Shaping a nanobody against FliT

The target is the flagellar protein FliT from Methylobacter: MSLSIQQNKLAEIIDFTDKMLGYANAGDWESVDALQRIRDGVITDLFSDSVIVEADFLAEQIRHILKVDKEIMALGWLYRNDLQEQLRKIQQGKSAVKAYSAL

The starting binder is a nanobody (VHH): QVQLQESGGGLVQAGGSLRLSCAASGRTFSIAAMGWFRQAPGTEREFVAAITWSGGTTYYADSVKGRFTISIDKAKNTVYLQMNSLKPEDTAVYYCAANAEIYGGKYEDYWGQGTQVTVSS

The predicted pose of the binder on its target:
Amino acid sequence: MSLSIQQNKLAEIIDFTDKMLGYANAGDWESVDALQRIRDGVITDLFSDSVIVEADFLAEQIRHILKVDKEIMALGWLYRNDLQEQLRKIQQGKSAVKAYSAL
Amino acid sequence: QVQLQESGGGLVQAGGSLRLSCAASGRTFSIAAMGWFRQAPGTEREFVAAITWSGGTTYYADSVKGRFTISIDKAKNTVYLQMNSLKPEDTAVYYCAANAEIYGGKYEDYWGQGTQVTVSS
């Protein structure tokens, strides 16, 4: 794998990472999941060969990916807790309707 | 291990205010998010509010929007819950929660022991 091909793959990984954050902020977790699967494929391809990208530059890009992934995960944690609260409210409403109907 | 310690609970009259604090401590760890939950006797634990550590994005349960404010102090590894216009239905044990990683580990949920908030009419 040539240096230019590796640089292009690394740029794709960064682009997917930044797009995933945008979708996470918009609450579009289906798009986050879809992009993550595609990005994982490109990551696997890049590291299947000896990486000849300059080490300090590669490390900087990896730090960016990890920082953004942490925020995406934090947003996911907030989303799951909000979703569980909405489900709790729905179950309370169903229980109230069921109790009323049984009268 | 990440340890969470709540403080600031107590007895307050309806319409009053309280400020809860939760400090995170332990060996080297990284916080992704922190939040507040509450549980009244005979009920399931309910989500109150949460905040992302780096981005400061906030979520609130509908029952507390406009009355409660979540905030953080990164230097102290502390999350706050400012509770204004308190109502008797806000009476509960309030739990701090954090999603955090101990370096080399997975992100896991950590919980405090809870602090009682009682709102009298």
């Amino acid at each position: 794998m040539s240096l230019s091909i590796q640089q292009n793959k690394l740029a794709e990984i960064i682009d997917f990472t930044d797009k995933m954050l945008g979708y996470a902020n918009a609450g579009d977790w289906e798009s986050v999941d879809a992009l993550q699967r595609i990005r994982d494929g490109v990551i696997t391809d890049l590291f299947s060969d000896s990486v000849i990208v300059e080490a300090d530059f590669l490390a900087e890009q990896i730090r960016h990916i990890l920082k953004v992934d942490k925020e995406i995960m934090a947003l996911g944690w907030l989303y799951r807790n909000d979703l569980q609260e909405q489900l709790r409210k729905i179950q309370q409403g169903k229980s109230a309707v069921k109790a009323y109907s049984a009268l | 291990q990440v340890q969470l310690q709540e403080s600031g609970g107590g007895l307050v009259q309806a319409g009053g205010s309280l400020r809860l604090s939760c400090a995170a401590s332990g060996r080297t760890f990284s916080i992704a998010a922190m939040g507040w939950f509450r549980q009244a006797p005979g009920t399931e634990r309910e989500f109150v509010a949460a905040i992302t550590w780096s981005g400061g994005t906030t979520y609130y349960a509908d029952s507390v929007k406009g009355r409660f404010t979540i905030s953080i102090d990164k230097a102290k590894n502390t999350v706050y819950l400012q509770m204004n216009s308190l109502k008797p239905e806000d009476t509960a044990v309030y739990y701090c929660a954090a999603n955090a990683e101990i370096y080399g580990g997975k992100y896991e949920d950590y919980w405090g022991q809870g602090t009682q908030v009682t709102v009298s009419s």

The site is a helical stretch of FliT from L66 to R88, where hydrophobic M73, A74, L75, W77 and L78 lie among polar residues such as K70, E71, N81, D82 and E85. Numbering is sequential along each chain, with no antibody scheme. All structures and outcomes here are model predictions, not experimental results. Each variant is built on, and compared with, the current lead, initially the starting nanobody.

Q: Binder A98 in CDR3 only grazes target W77. What does A98L do?

A: Predicted affinity increases, and this becomes the current lead. Leucine also just grazes W77, while binder Y107 gains contact with target K70. Any benefit is probably indirect.

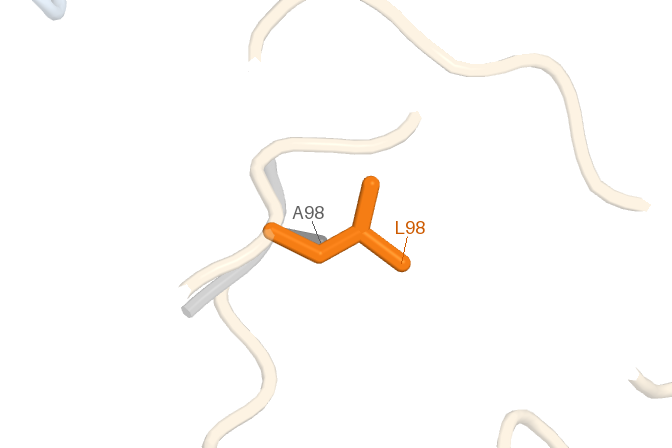
A98L, with no target residue near enough to draw; close-ups show old side chains in gray, new ones in orange and target residues in blue. Throughout, dashed lines are the polar contacts of just the one model drawn; the text follows the consensus of the predictions, so the two can differ.

Q: Binder N99 in CDR3 rests against target W77. How does N99L fare?

A: It ranks lower and is dropped. Leucine still meets W77, but binder A32 shifts from target A74 to K70, and binder E46 loses its salt bridge to target R88. The branched, nonpolar side chain may disturb how the nanobody sits.

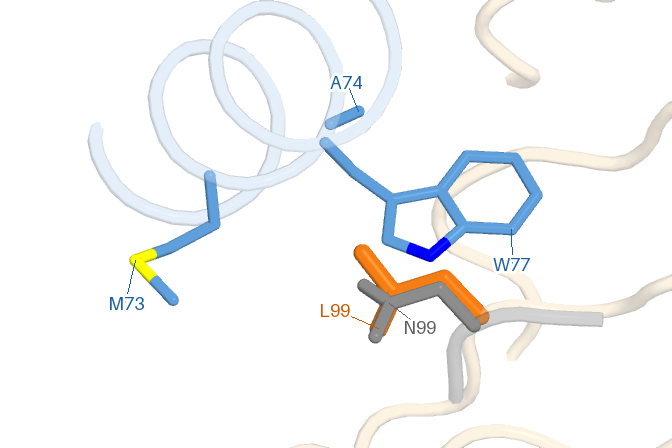
N99L with target M73, A74 and W77.

Q: In CDR3, L98 grazes target W77, G104 has no steady contact, and D109 hydrogen-bonds to W77. What follows from L98A, G104L and D109E?

A: The trio is expected to enhance affinity and becomes the current lead, undoing the earlier substitution. A98 still grazes W77, and L104 brushes target L66. The longer E109 keeps the hydrogen bond and also lies against W77, as does binder F37. Fuller burial of the tryptophan may help, though no single substitution can be credited.

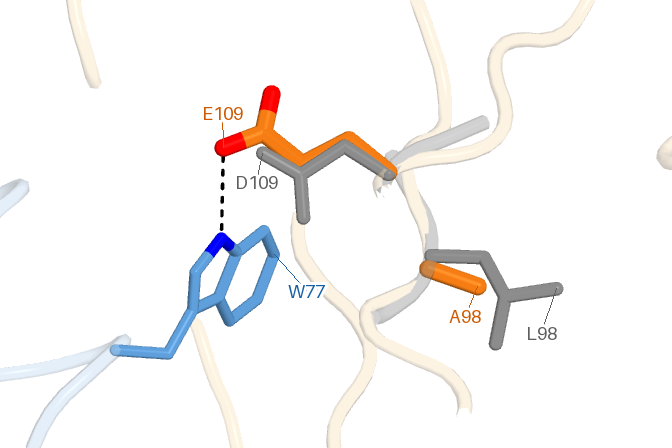
D109E and L98A with target W77.

Q: Binder G35, at the end of CDR1, lightly touches target W77. What about G35M?

A: Predicted affinity decreases sharply, so glycine stays. Methionine reaches target W77, L78 and N81, but binder F37 loses W77 and N81. The added bulk probably displaces a useful neighbor.

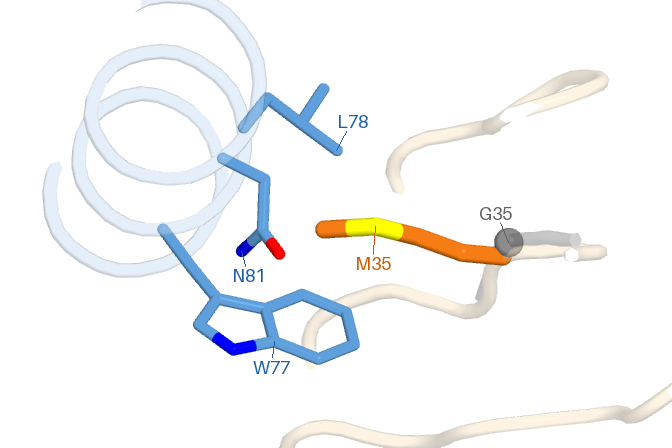
G35M with target W77, L78 and N81.

Q: Binder A32 in CDR1 contacts target K70 and A74. In CDR2, T57 meets L75, and Y59 meets L78, Y79 and D82. What do A32P, T57I and Y59R do?

A: The variant is less likely to bind, by the model, and is set aside. P32 keeps alanine's partners, I57 adds L78, and R59 retains only L78. Binder E109 gains a salt bridge to target R80, but the bridge to R88 and backbone hydrogen bonds to K70 and E85 disappear. Those losses may outweigh the gains.

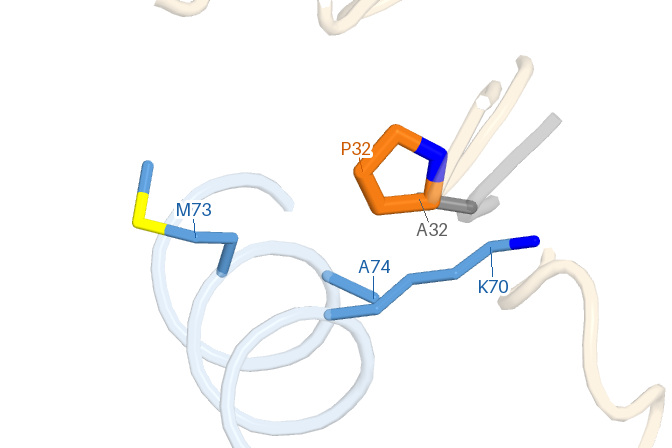
A32P with target K70, M73 and A74.

Q: In CDR2, the backbone of G55 hydrogen-bonds to target E71, and T57 sits against L75. How do G55L and T57S compare?

A: They are predicted to diminish binding and are not kept. L55 touches E71 without the hydrogen bond, and S57 only skims L75 and nearby residues. Losing either glycine's flexibility or threonine's methyl group could be responsible.

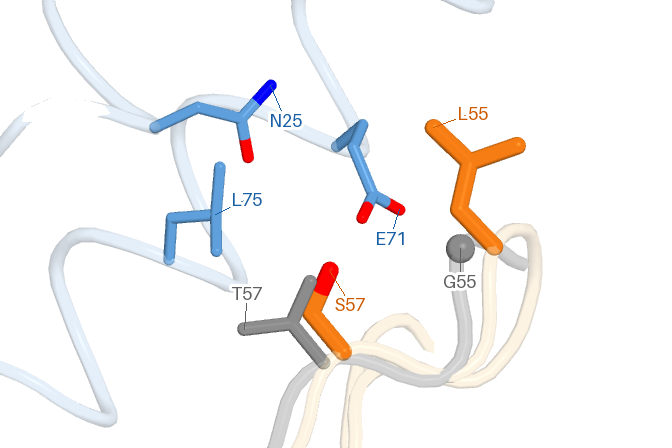
T57S and G55L with target N25, E71 and L75.

Q: Binder Y103 in CDR3 makes no steady target contact. What does Y103S do?

A: Predicted affinity is about the same, and the current lead stands. Serine makes no steady contact either. Although binder F37 loses target W77, the ring at 103 seems to contribute little.

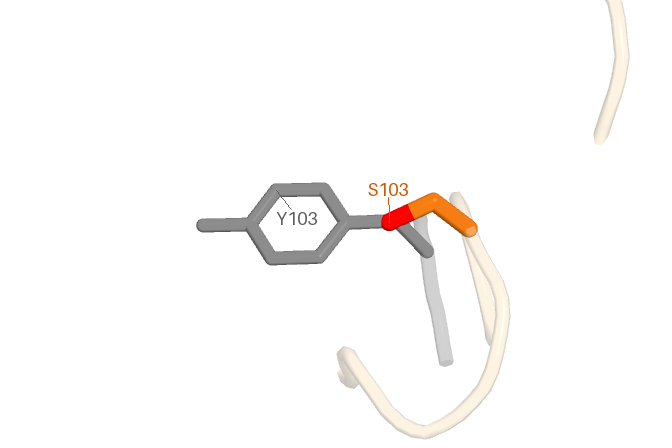
Y103S, with no target residue near enough to draw.

Q: Binder S30 in CDR1 brushes target K70, and A50 in CDR2 lies against L78. What happens with S30N and A50Y?

A: The variant ranks far lower and is discarded. The model cannot place it reliably, so its contacts are unknown. Tyrosine may be too large for the space beside L78, but S30N is not cleared.

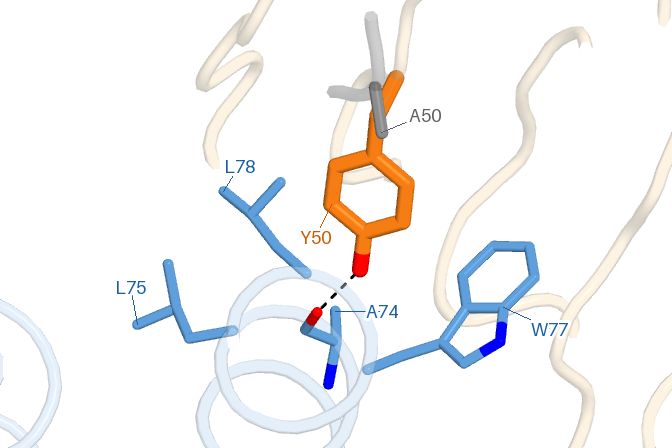
A50Y with target A74, L75, W77 and L78.

Q: The backbone of binder I31 in CDR1 hydrogen-bonds to target K70, while Y59 spans L78, Y79 and D82. What comes of I31Y and Y59T?

A: This pair is predicted to boost binding and becomes the current lead. Y31 merely grazes K70, and T59 touches only L78. Binder S30 replaces A32 against K70, and binder A50 gains target W77. A smaller residue at 59 may let the surfaces settle closer, though both substitutions could matter.

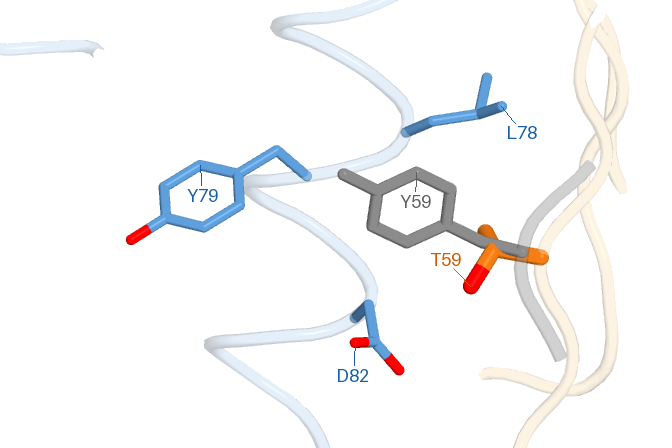
Y59T with target L78, Y79 and D82.

Q: Binder T59 contacts target L78, and Y103 has no steady partner. How do T59Y and Y103S fare?

A: Predicted affinity decreases steeply, and both are rejected. Y59 regains target D82 and S103 stays uninvolved, but binder F47 loses D82 and A50 loses W77. Since Y103S alone changed little in an earlier lead, the ring at 59 is the likelier cause.

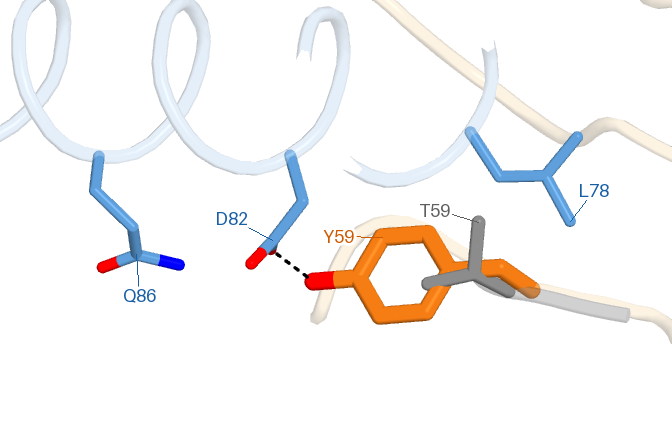
T59Y with target L78, D82 and Q86.

Q: In CDR1, A32 touches target A74, and A33 touches A74 and W77. Binder L104 now rests against L66. What about A32Y, A33M and L104I?

A: The model finds this variant much less likely to bind, so the current lead remains. No dependable binding geometry emerges. Larger side chains plausibly crowd the helix around A74, although L104I may contribute.

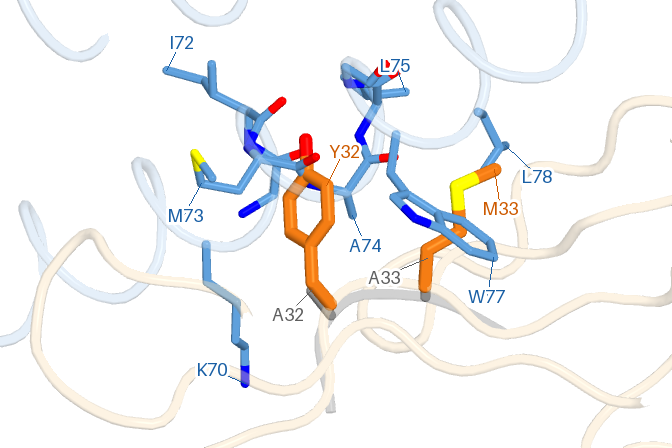
A33M and A32Y, overlaid on the current lead's pose, with target residues K70 through L78.

Q: Binder A33 meets target A74 and W77, and T52 in CDR2 meets A74, L75 and L78. What do A33G and T52L do?

A: They are expected to reduce affinity greatly and are dropped. The predicted placement is too uncertain to read contacts from. Glycine might leave a gap, or leucine might overfill threonine's space.

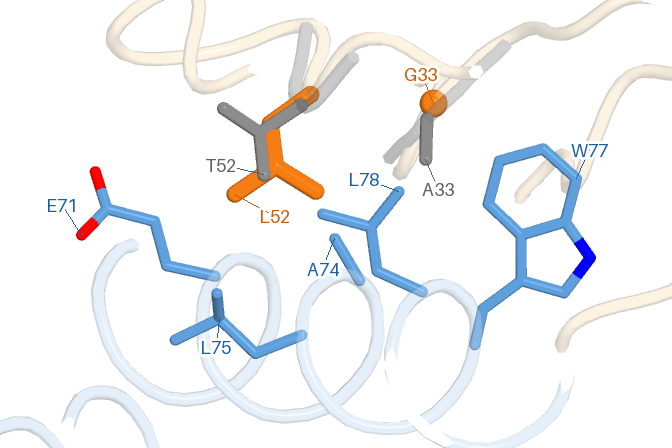
T52L and A33G with target E71, A74, L75, W77 and L78.

Q: Binder T59 touches target L78, N99 touches W77, and Y103 has no steady contact. What results from T59Y, N99L and Y103S?

A: The combination ranks far lower and is not carried forward. Each position keeps its contact pattern, and hydrogen bonds form elsewhere to target K70 and E71. However, binder F47 loses its packing with D82 and E85, and A50 loses W77, consistent with tyrosine at 59 disturbing its neighbors.

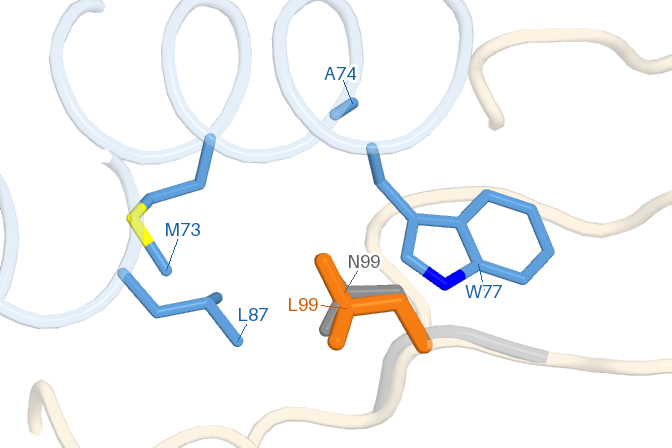
N99L, with the current lead overlaid on the variant's pose, beside target M73, A74, W77 and L87.

Q: Binder T59 lies against target L78, and L104 against L66. How do T59F and L104I compare?

A: Predicted binding is much diminished, and neither is kept. F59 contacts L75 and L78, while I104 lets go of L66. Binder F47 again loses D82, and A50 loses W77. Ring bulk, even without a hydroxyl, may be the trouble, alongside the lost L66 contact.

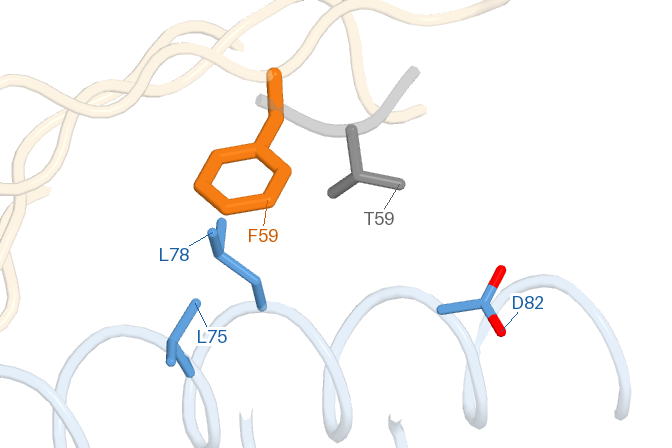
T59F with target L75, L78 and D82.

Q: Binder T57 contacts target L75 and L78, and T59 contacts L78. What follows from T57L and T59Y?

A: A large drop in affinity is predicted, so both threonines stay. L57 only skims the two leucines. Y59 hydrogen-bonds to target D82, but binder F47 loses D82 and E85. The new bond apparently cannot make up for the poorer fit.

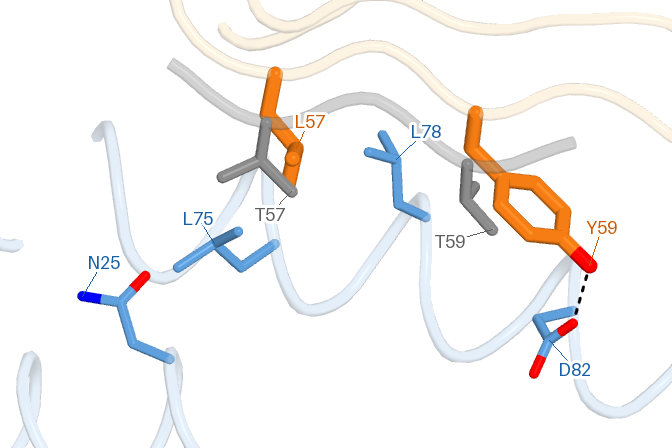
T57L and T59Y with target N25, L75, L78 and D82.

Q: In CDR2, I51 and T58 graze target L78, while N99 in CDR3 contacts W77. What about I51F, T58Y and N99W?

A: The variant is far less likely to bind, by the model, and is set aside. Its position on FliT is unresolved. The added rings may crowd the interface or distort the loops, with no way to single one out.

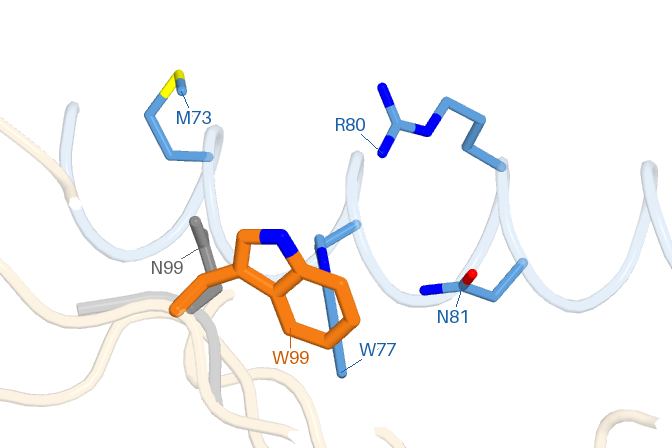
N99W, overlaid on the current lead's pose, with target M73, W77, R80 and N81.

Q: Binder T52 meets target A74, L75 and L78, and S54 in CDR2 hydrogen-bonds to E71. What do T52S and S54A do?

A: Predicted affinity decreases, and the current lead holds. S52 takes over the bond to E71, which A54 only brushes, and binder S30 hydrogen-bonds to K70. Threonine's hydrophobic contacts are gone, which may explain the decline.

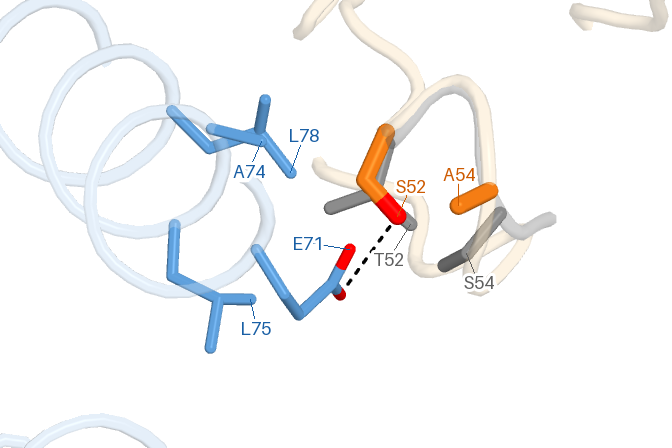
T52S and S54A with target E71, A74, L75 and L78.

The best design carries I31Y, Y59T, G104L and D109E. It ranks far higher than the start, and its predicted interface is confident: QVQLQESGGGLVQAGGSLRLSCAASGRTFSYAAMGWFRQAPGTEREFVAAITWSGGTTTYADSVKGRFTISIDKAKNTVYLQMNSLKPEDTAVYYCAANAEIYLGKYEEYWGQGTQVTVSS

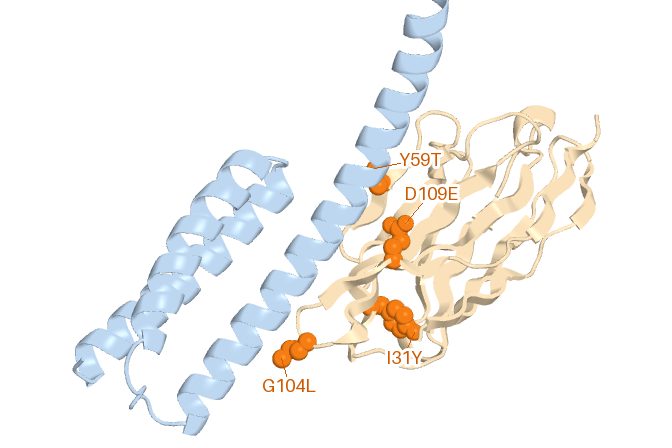
The final complex, with FliT in pale blue, the nanobody in pale orange and side chains that differ from the start as orange spheres.

The predictions favor a close fit around target W77 and L78. Binder A33, F37, A50, A97 and N99 surround the tryptophan, and E109 hydrogen-bonds to it. Small residues at 32, 33, 35 and 50 appear to leave the helix room, while compact threonines at 52, 57 and 59 cover the patch formed by target A74, L75 and L78.

Around that core, the favored design puts a hydroxyl at binder 54 for target E71, leucine at 104 for L66, and tyrosine at 107 for K70 and M73. The framework matters too: binder F47 lies along target N81, D82 and E85, and acidic E46 pairs with R88.

The predictions argue against methionine at binder 35, leucine at 99 and, less directly, aromatic rings at 59. Extra bulk at 32, 33, 50 or 52 is suspect, though tested only in combinations. Above all, they disfavor gaining a local contact at the expense of what its neighbors already hold.